Engineer: The target is the BMERB domain-containing protein of Ancylostoma ceylanicum.

Target sequence: MYYFLVMRPADPGSPNMSNNEQVRSNLLERVGIFRDLEEQYNEEIEAQREELARELVGATVDSPPEILDGLRVRLRLIRVLKRIRRLIMFSRFLAQALADNIDP

Starting nanobody, numbered sequentially along the chain: QVQLQESGGGLVQAGGSLRLSCAASGSTSNIDAMGWYRQAPGKEREFVAGIDDNGFTAYADSVKGRFTISRDNDTVYLQMNSLKPEDTAVYYCAAEDETDYLSNDPFSYWGQGTQVTVSS

This is the structural model for those sequences.
């Protein structure tokens, strides 16, 4: 997760940036970070989904316990990854909305 | 299997209000989020509002303060106030099934859409 909680002031060459403009800029930077995280989670979910599809070939309710337990772990991982991605997506839209509703 | 049925779209003058509804039916016990997207002609589909099973809500910046999402069981609502011509779009209901392991989409199910047209 994004580690910086305090945004830095604008560069010295931006003399007209107000406090609201600085806060807006910081929120938009967080939006970009969330967007990158969403894509990273998209890629990981896709990789896990592809592996699940391969593992399902030939698996049955009578498969060895090691195989069935491995499938259960992967299903739980995919569920967790999708929940985290949705939380990041909702948080990105919240950050964007806050940024766009700050008066200059 | 989950089916989503939108209703409440129509033609309204700028400044007016509409309330969209989306009823989910079928195997709905695993739905852990619902939301609304919209698509204007020639544009990409965009997120409008979402609500999860803990009541956490999110809104696109373009609709904040004007639109309100709420959920009652398997029905989600979008109250749209102070409508603007730029809100003209087809509005889609979406739902996430927490057991959808085979899709990489943010939401598992989509409605057919309801047209909202806001005239000047």
């Amino acid at each position: 997760m994004y580690y910086f909680l305090v945004m830095r002031p604008a560069d010295p060459g931006s003399p007209n940036m107000s406090n609201n403009e600085q806060v807006r800029s910081n929120l938009l930077e967080r939006v970009g970070i969330f967007r990158d995280l969403e894509e990273q989670y998209n890629e990981e979910i896709e990789a896990q989904r592809e592996e699940l599809a391969r593992e399902l070939v030939g698996a049955t309710v009578d498969s060895p316990p090691e195989i069935l337990d491995g499938l259960r772990v992967r299903l739980r991982l995919i569920r967790v990854l999708k929940r985290i991605r949705r939380l990041i997506m909702f948080s990105r839209f919240l950050a964007q909305a806050l940024a766009d509703n700050i008066d200059p | 299997q989950v089916q989503l049925q939108e209703s409440g779209g129509g033609l309204v003058q700028a400044g007016g209000s509409l309330r969209l509804s989306c009823a989910a039916s079928g195997s709905t016990s695993n739905i852990d989020a619902m939301g609304w997207y919209r698509q204007a002609p020639g544009k990409e589909r965009e997120f409008v509002a979402g609500i999860d099973d803990n009541g956490f809500t999110a809104y696109a910046d373009s609709v904040k303060g004007r639109f309100t999402i709420s959920r009652d069981n398997d029905t989600v609502y979008l109250q749209m106030n102070s409508l603007k011509p730029e809100d003209t779009a087809v509005y889609y209901c979406a739902a996430e099934d927490e057991t959808d392991y085979l899709s990489n989409d943010p939401f598992s199910y989509w409605g057919q859409g309801t047209q909202v047209t806001v005239s000047s």

Analyst: Every structure and effect described here is computed rather than measured.

Engineer: Binder Glu96, in CDR3, grazes target Lys82 and Arg86. Say we introduce E96D. Gain, loss, or no real change in binding?

Analyst: A predicted loss. No reliable pose emerges, but the charge is unchanged, so glutamate's extra reach may matter.

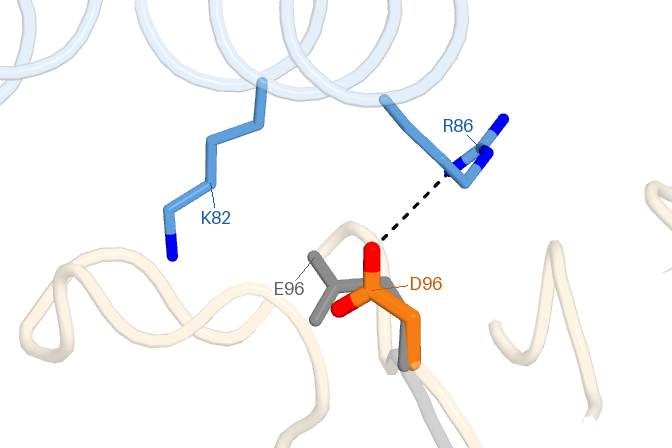
E96D near target Lys82 and Arg86, with the old side chain gray, the new one orange and target residues blue. Throughout, dashed lines are the polar contacts of just the one model drawn; only those that persist from model to model count as bonds in the text.

Engineer: In CDR1, Asp32 forms salt bridges with target Arg83 and Arg86. Is D32Y expected to increase affinity?

Analyst: No; a large decrease is expected, and the pose is uncertain. Neutral, bulky tyrosine probably cannot replace a carboxylate paired with arginines.

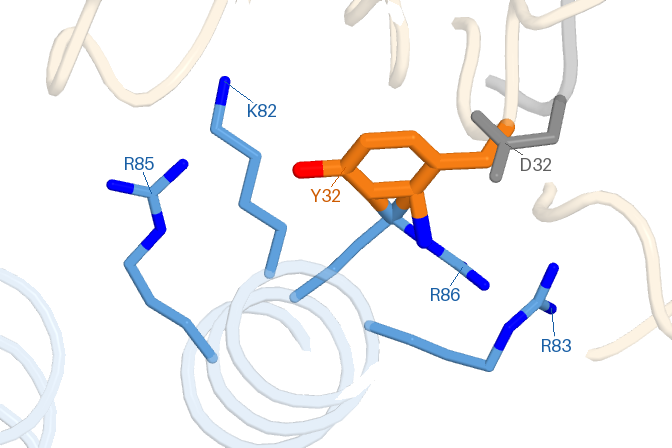
D32Y beside target Lys82, Arg83, Arg85 and Arg86.

Engineer: Back at binder Glu96, on the fringe of target Lys82 and Arg86, what happens to binding with E96Y?

Analyst: It likely drops sharply. There is no dependable pose, but trading an acid for a large ring may suit this basic patch poorly.

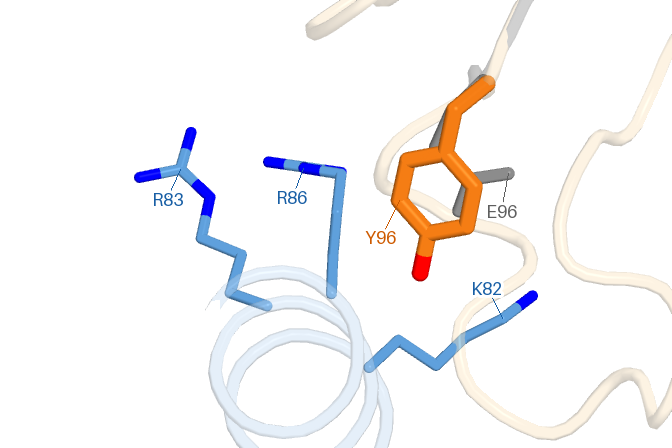
E96Y laid onto the parent's pose, with target Lys82, Arg83 and Arg86.

Engineer: Gly50 in CDR2 only brushes target Phe90. How does binding shift, if at all, with G50Q?

Analyst: It shifts downward in the prediction, with no settled pose. There may be little room for a side chain here.

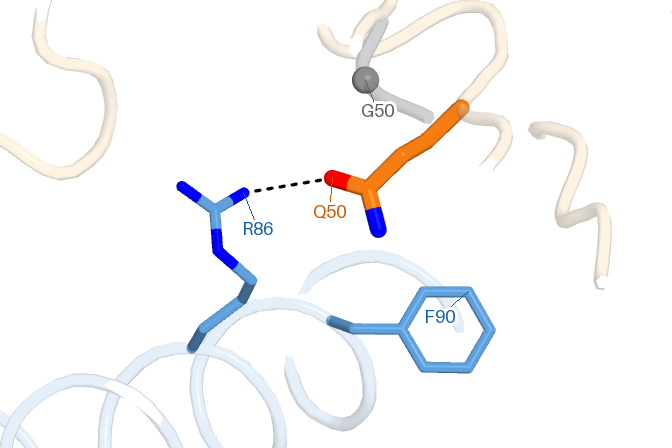
G50Q near target Arg86 and Phe90.

Engineer: Say G50Y puts a ring on that same glycine by target Phe90. Gain, loss, or no real change?

Analyst: A large predicted loss. The pose is too uncertain to show any ring stacking, and crowding could explain both this mutant and the glutamine.

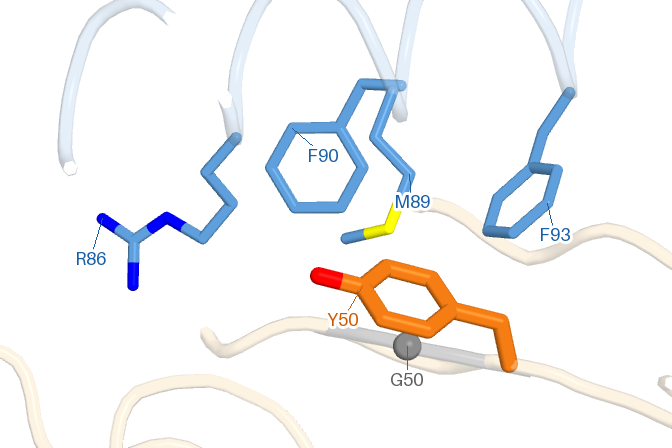
G50Y with target Arg86, Met89, Phe90 and Phe93.

Engineer: E96T puts a small polar residue where binder Glu96 skims target Lys82 and Arg86. Should affinity rise?

Analyst: No; a steep fall is expected, without a clear pose. Since aspartate and tyrosine also lose ground, both length and charge probably count.

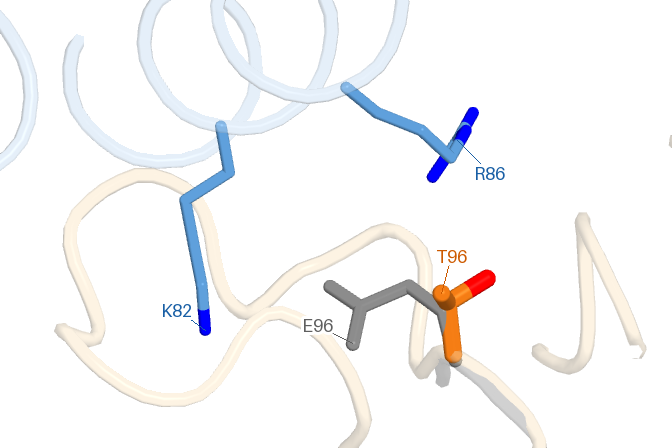
E96T overlaid on the parent's pose, near target Lys82 and Arg86.

Engineer: Tyr101 in CDR3 rests against target Leu75 and Ile78. What happens with Y101H?

Analyst: Binding likely weakens greatly. The new contacts are uncertain, but the smaller, more polar histidine presumably covers these hydrophobic side chains less well.

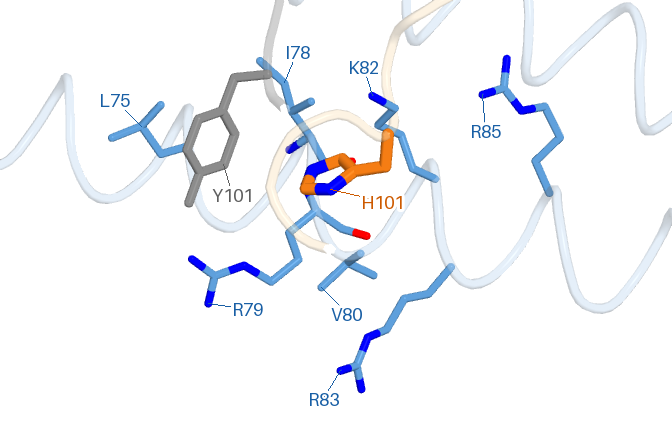
Y101H placed on the parent's pose, with target residues including Leu75, Ile78 and Arg79.

Engineer: Ala58 in CDR2 sits against target Phe90. Which way, if any, does A58L move binding?

Analyst: Far downward, by prediction, leaving no trustworthy pose. Alanine's methyl group may already fill the space, so leucine would push the surfaces apart.

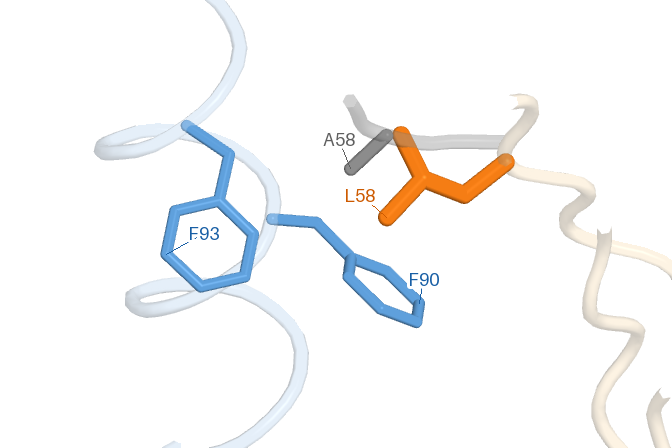
A58L beside target Phe90 and Phe93.

Engineer: Phe107 in CDR3 makes glancing contact with target Met89. Is F107L a gain, a loss, or neither?

Analyst: A large predicted loss, with the pose unresolved. So slight a contact doesn't explain it; perhaps the ring supports the loop itself.

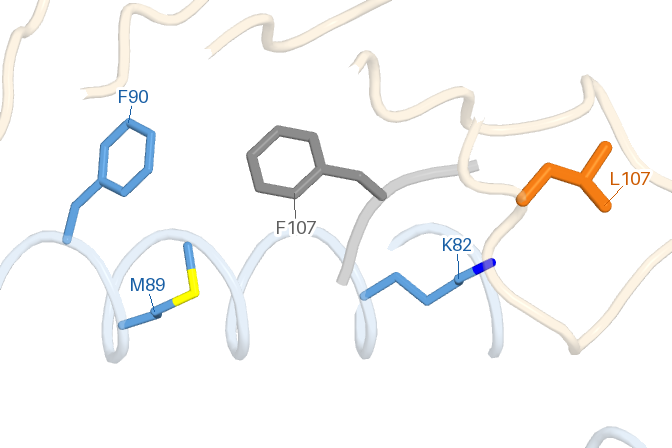
F107L laid onto the parent's pose, with target Lys82, Met89 and Phe90.

Engineer: The backbone of Leu102 in CDR3 hydrogen-bonds to target Arg49. Is L102G expected to tighten binding?

Analyst: No; weaker binding is expected, and no firm pose appears. Glycine could make the same bond, but its flexibility may loosen the loop.

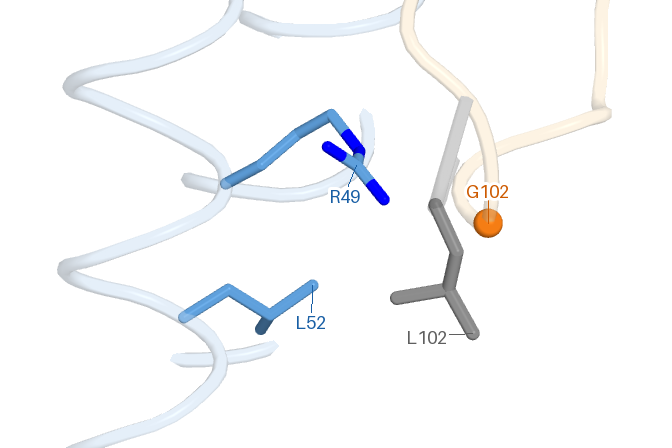
L102G near target Arg49 and Leu52.

Engineer: Asn104 in CDR3 lies against target Ile45 and hydrogen-bonds to target Arg85 and the backbone of Asn42. What happens with N104T?

Analyst: Binding likely stays put. Threonine gives up those contacts and leans on target Glu46, while binder Tyr101 gains contact with target Arg79. The changes may offset each other, and the parent keeps asparagine.

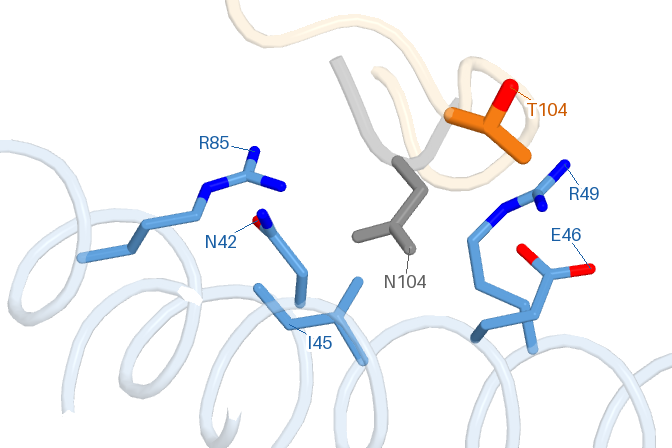
N104T among target Asn42, Ile45, Glu46, Arg49 and Arg85.

Engineer: Ser103 in CDR3 hydrogen-bonds through its backbone to target Lys82. Does S103F shift binding?

Analyst: It is predicted to shift sharply downward. The binder's placement is uncertain, but a bulky ring may be incompatible with the loop shape behind that bond.

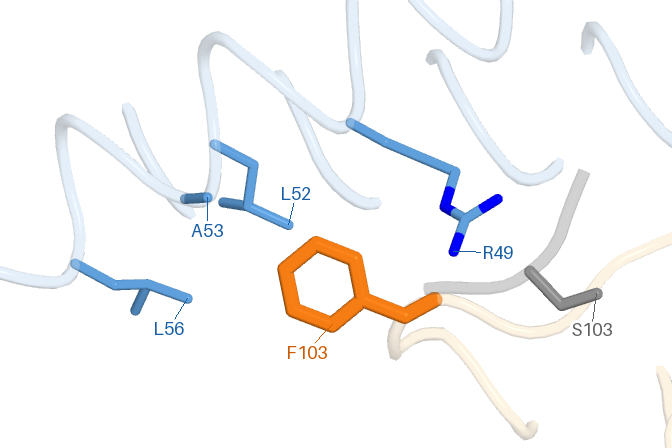
S103F with target Arg49, Leu52, Ala53 and Leu56.

Engineer: Asp105 in CDR3 uses its backbone to hydrogen-bond to target Arg85. Suppose we make D105W. Gain, loss, or little change?

Analyst: A heavy predicted loss, with no reliable pose. Tryptophan may distort the loop, and it removes a negative charge near a basic surface.

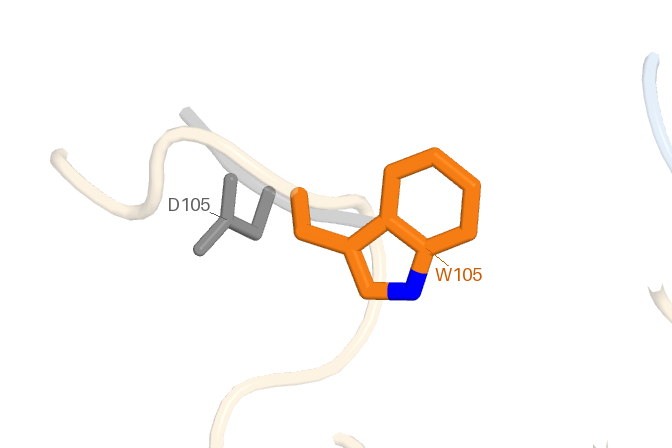
D105W overlaid on the parent's pose, with no target residue close enough to draw.

Engineer: Glu98 in CDR3 forms a salt bridge with target Arg83. Is E98P expected to increase affinity?

Analyst: Yes, an increase is expected. Proline nestles against target Arg79 and Arg83. Binder Asp52 and Glu96 now press on target Arg86, with Asp52 forming a salt bridge. Proline restricts the backbone, which may hold the loop in a better-fitting shape. This mutant becomes the parent.

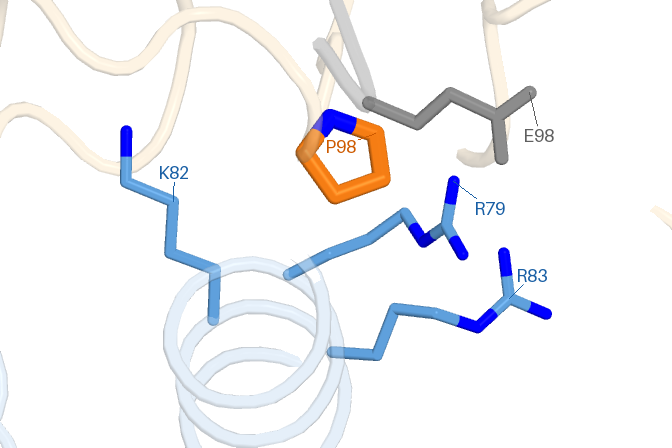
E98P beside target Arg79, Lys82 and Arg83.

Engineer: In this parent, the backbone of binder Asp100, in CDR3, hydrogen-bonds to target Lys82. What happens with D100G?

Analyst: Binding likely falls a long way, and the pose is unclear. Added flexibility, lost charge near the lysine, or both could be responsible.

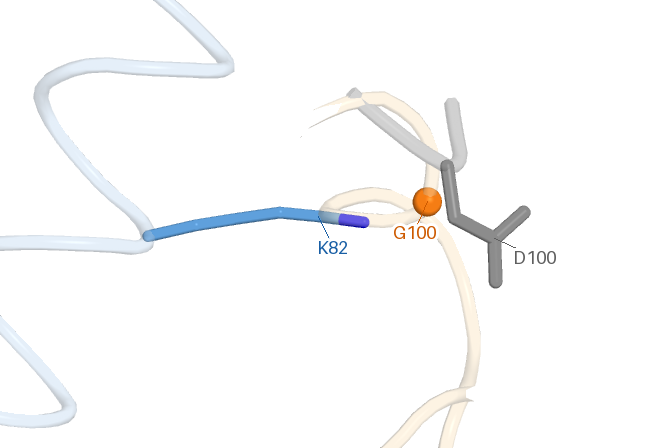
D100G placed on the parent's pose, near target Lys82.

Engineer: Returning to binder Gly50 and its faint contact with target Phe90, how does binding respond to G50R?

Analyst: Predicted binding drops steeply, with no convincing pose. Bulk is the likely problem, as with glutamine and tyrosine, and positive charge near target Arg86 may add to it.

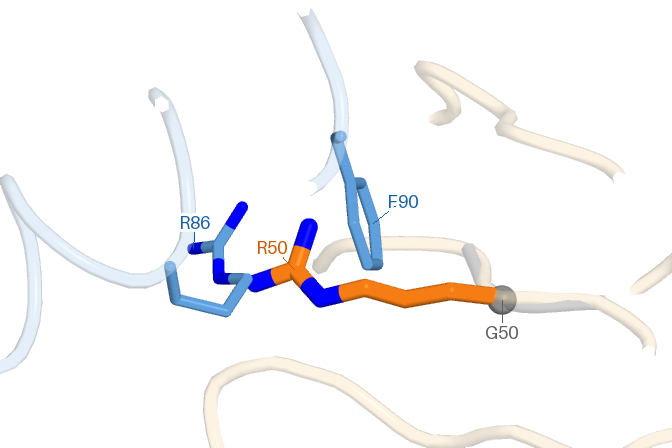
G50R laid onto the parent's pose, with target Arg86 and Phe90.

Engineer: Thr99 in CDR3 leans on target Arg79. Say we introduce T99A. Gain, loss, or no real change?

Analyst: A large predicted loss. The pose is unresolved, but alanine may be too small to keep that contact or to brace the loop as branched threonine can.

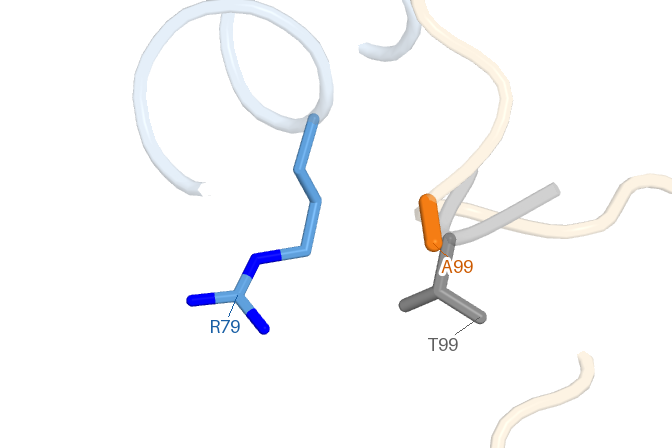
T99A overlaid on the parent's pose, beside target Arg79.

Engineer: Pro106 in CDR3 just reaches target Arg85. Should P106Y raise affinity?

Analyst: Yes, a large increase is expected. Tyrosine hydrogen-bonds to target Glu38 and lies against Arg85, Arg86 and Met89. Binder Tyr101 gains a hydrogen bond to target Arg79, the binder's Asp105 backbone bonds to target Arg85, and framework Asp61 contacts target Gln96. The ring probably fills unused space while its hydroxyl reaches a polar partner. The substitution joins E98P in the parent.

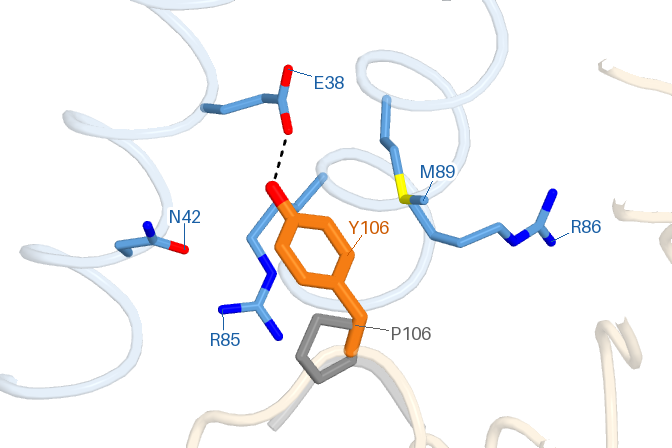
P106Y among target Glu38, Asn42, Arg85, Arg86 and Met89.

Engineer: Binder Pro98 now rests on target Arg79 and Arg83. What happens with P98D?

Analyst: Binding likely goes down sharply. Aspartate touches target Arg79 and forms a salt bridge with it, binder Asp100 pairs with target Lys82, and binder Asp32 presses on target Arg83. However, binder Asp52 and Glu96 lose the contacts with target Arg86 that came with proline. Both acids tried at position 98 trail proline, suggesting that loop shape outweighs a local salt bridge.

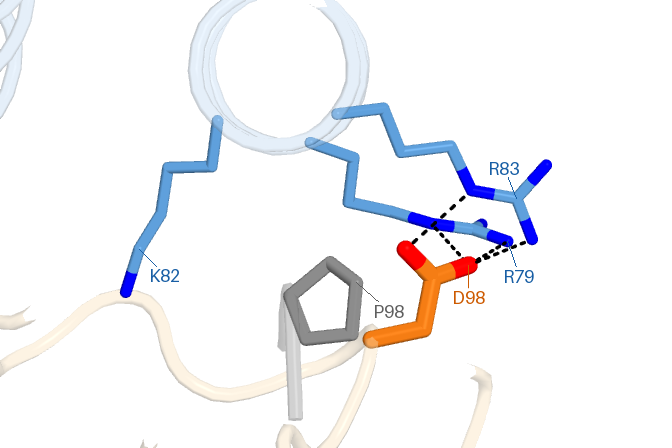
P98D beside target Arg79, Lys82 and Arg83.

Engineer: Which design comes out best overall?

Analyst: The E98P/P106Y mutant, which has a confidently modelled interface and is predicted to bind far better than the starting nanobody.

Its sequence: QVQLQESGGGLVQAGGSLRLSCAASGSTSNIDAMGWYRQAPGKEREFVAGIDDNGFTAYADSVKGRFTISRDNDTVYLQMNSLKPEDTAVYYCAAEDPTDYLSNDYFSYWGQGTQVTVSS

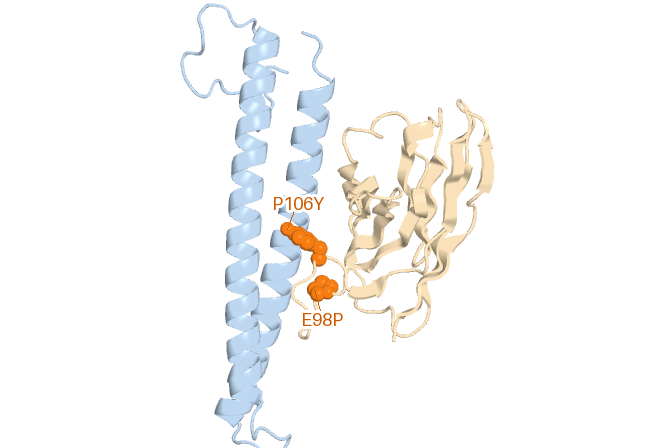
The final complex, with the target pale blue, the binder pale orange and the E98P/P106Y side chains as orange spheres.

Engineer: What does this target want from a binder?

Analyst: The predictions favor acids around its basic helical face. Binder Asp32, Asp52 and Glu96 all form salt bridges with target Arg86, and Asp32 also pairs with target Arg83. Placement seems to matter as much as charge, since binder position 96 prefers glutamate to aspartate and position 98 prefers proline to either.

They also favor rings in CDR3: Tyr101 over target Leu52, Leu75, Ile78 and Arg79, Tyr106 between target Glu38 and the basic helix, and Phe107 against target Met89. Framework Phe47, never varied, covers target Met89, Phe90 and Phe93. Binder Thr99 supports the contact with target Arg79, while the backbone of binder residues 100 to 105 hydrogen-bonds to target Arg49, Lys82 and Arg85. In that stretch, position 104 tolerates threonine.

The predictions argue against glycine at binder positions 100 and 102, large aromatics at 103 and 105, and enlarging binder Gly50 or Ala58, where target Phe90 appears to leave little room.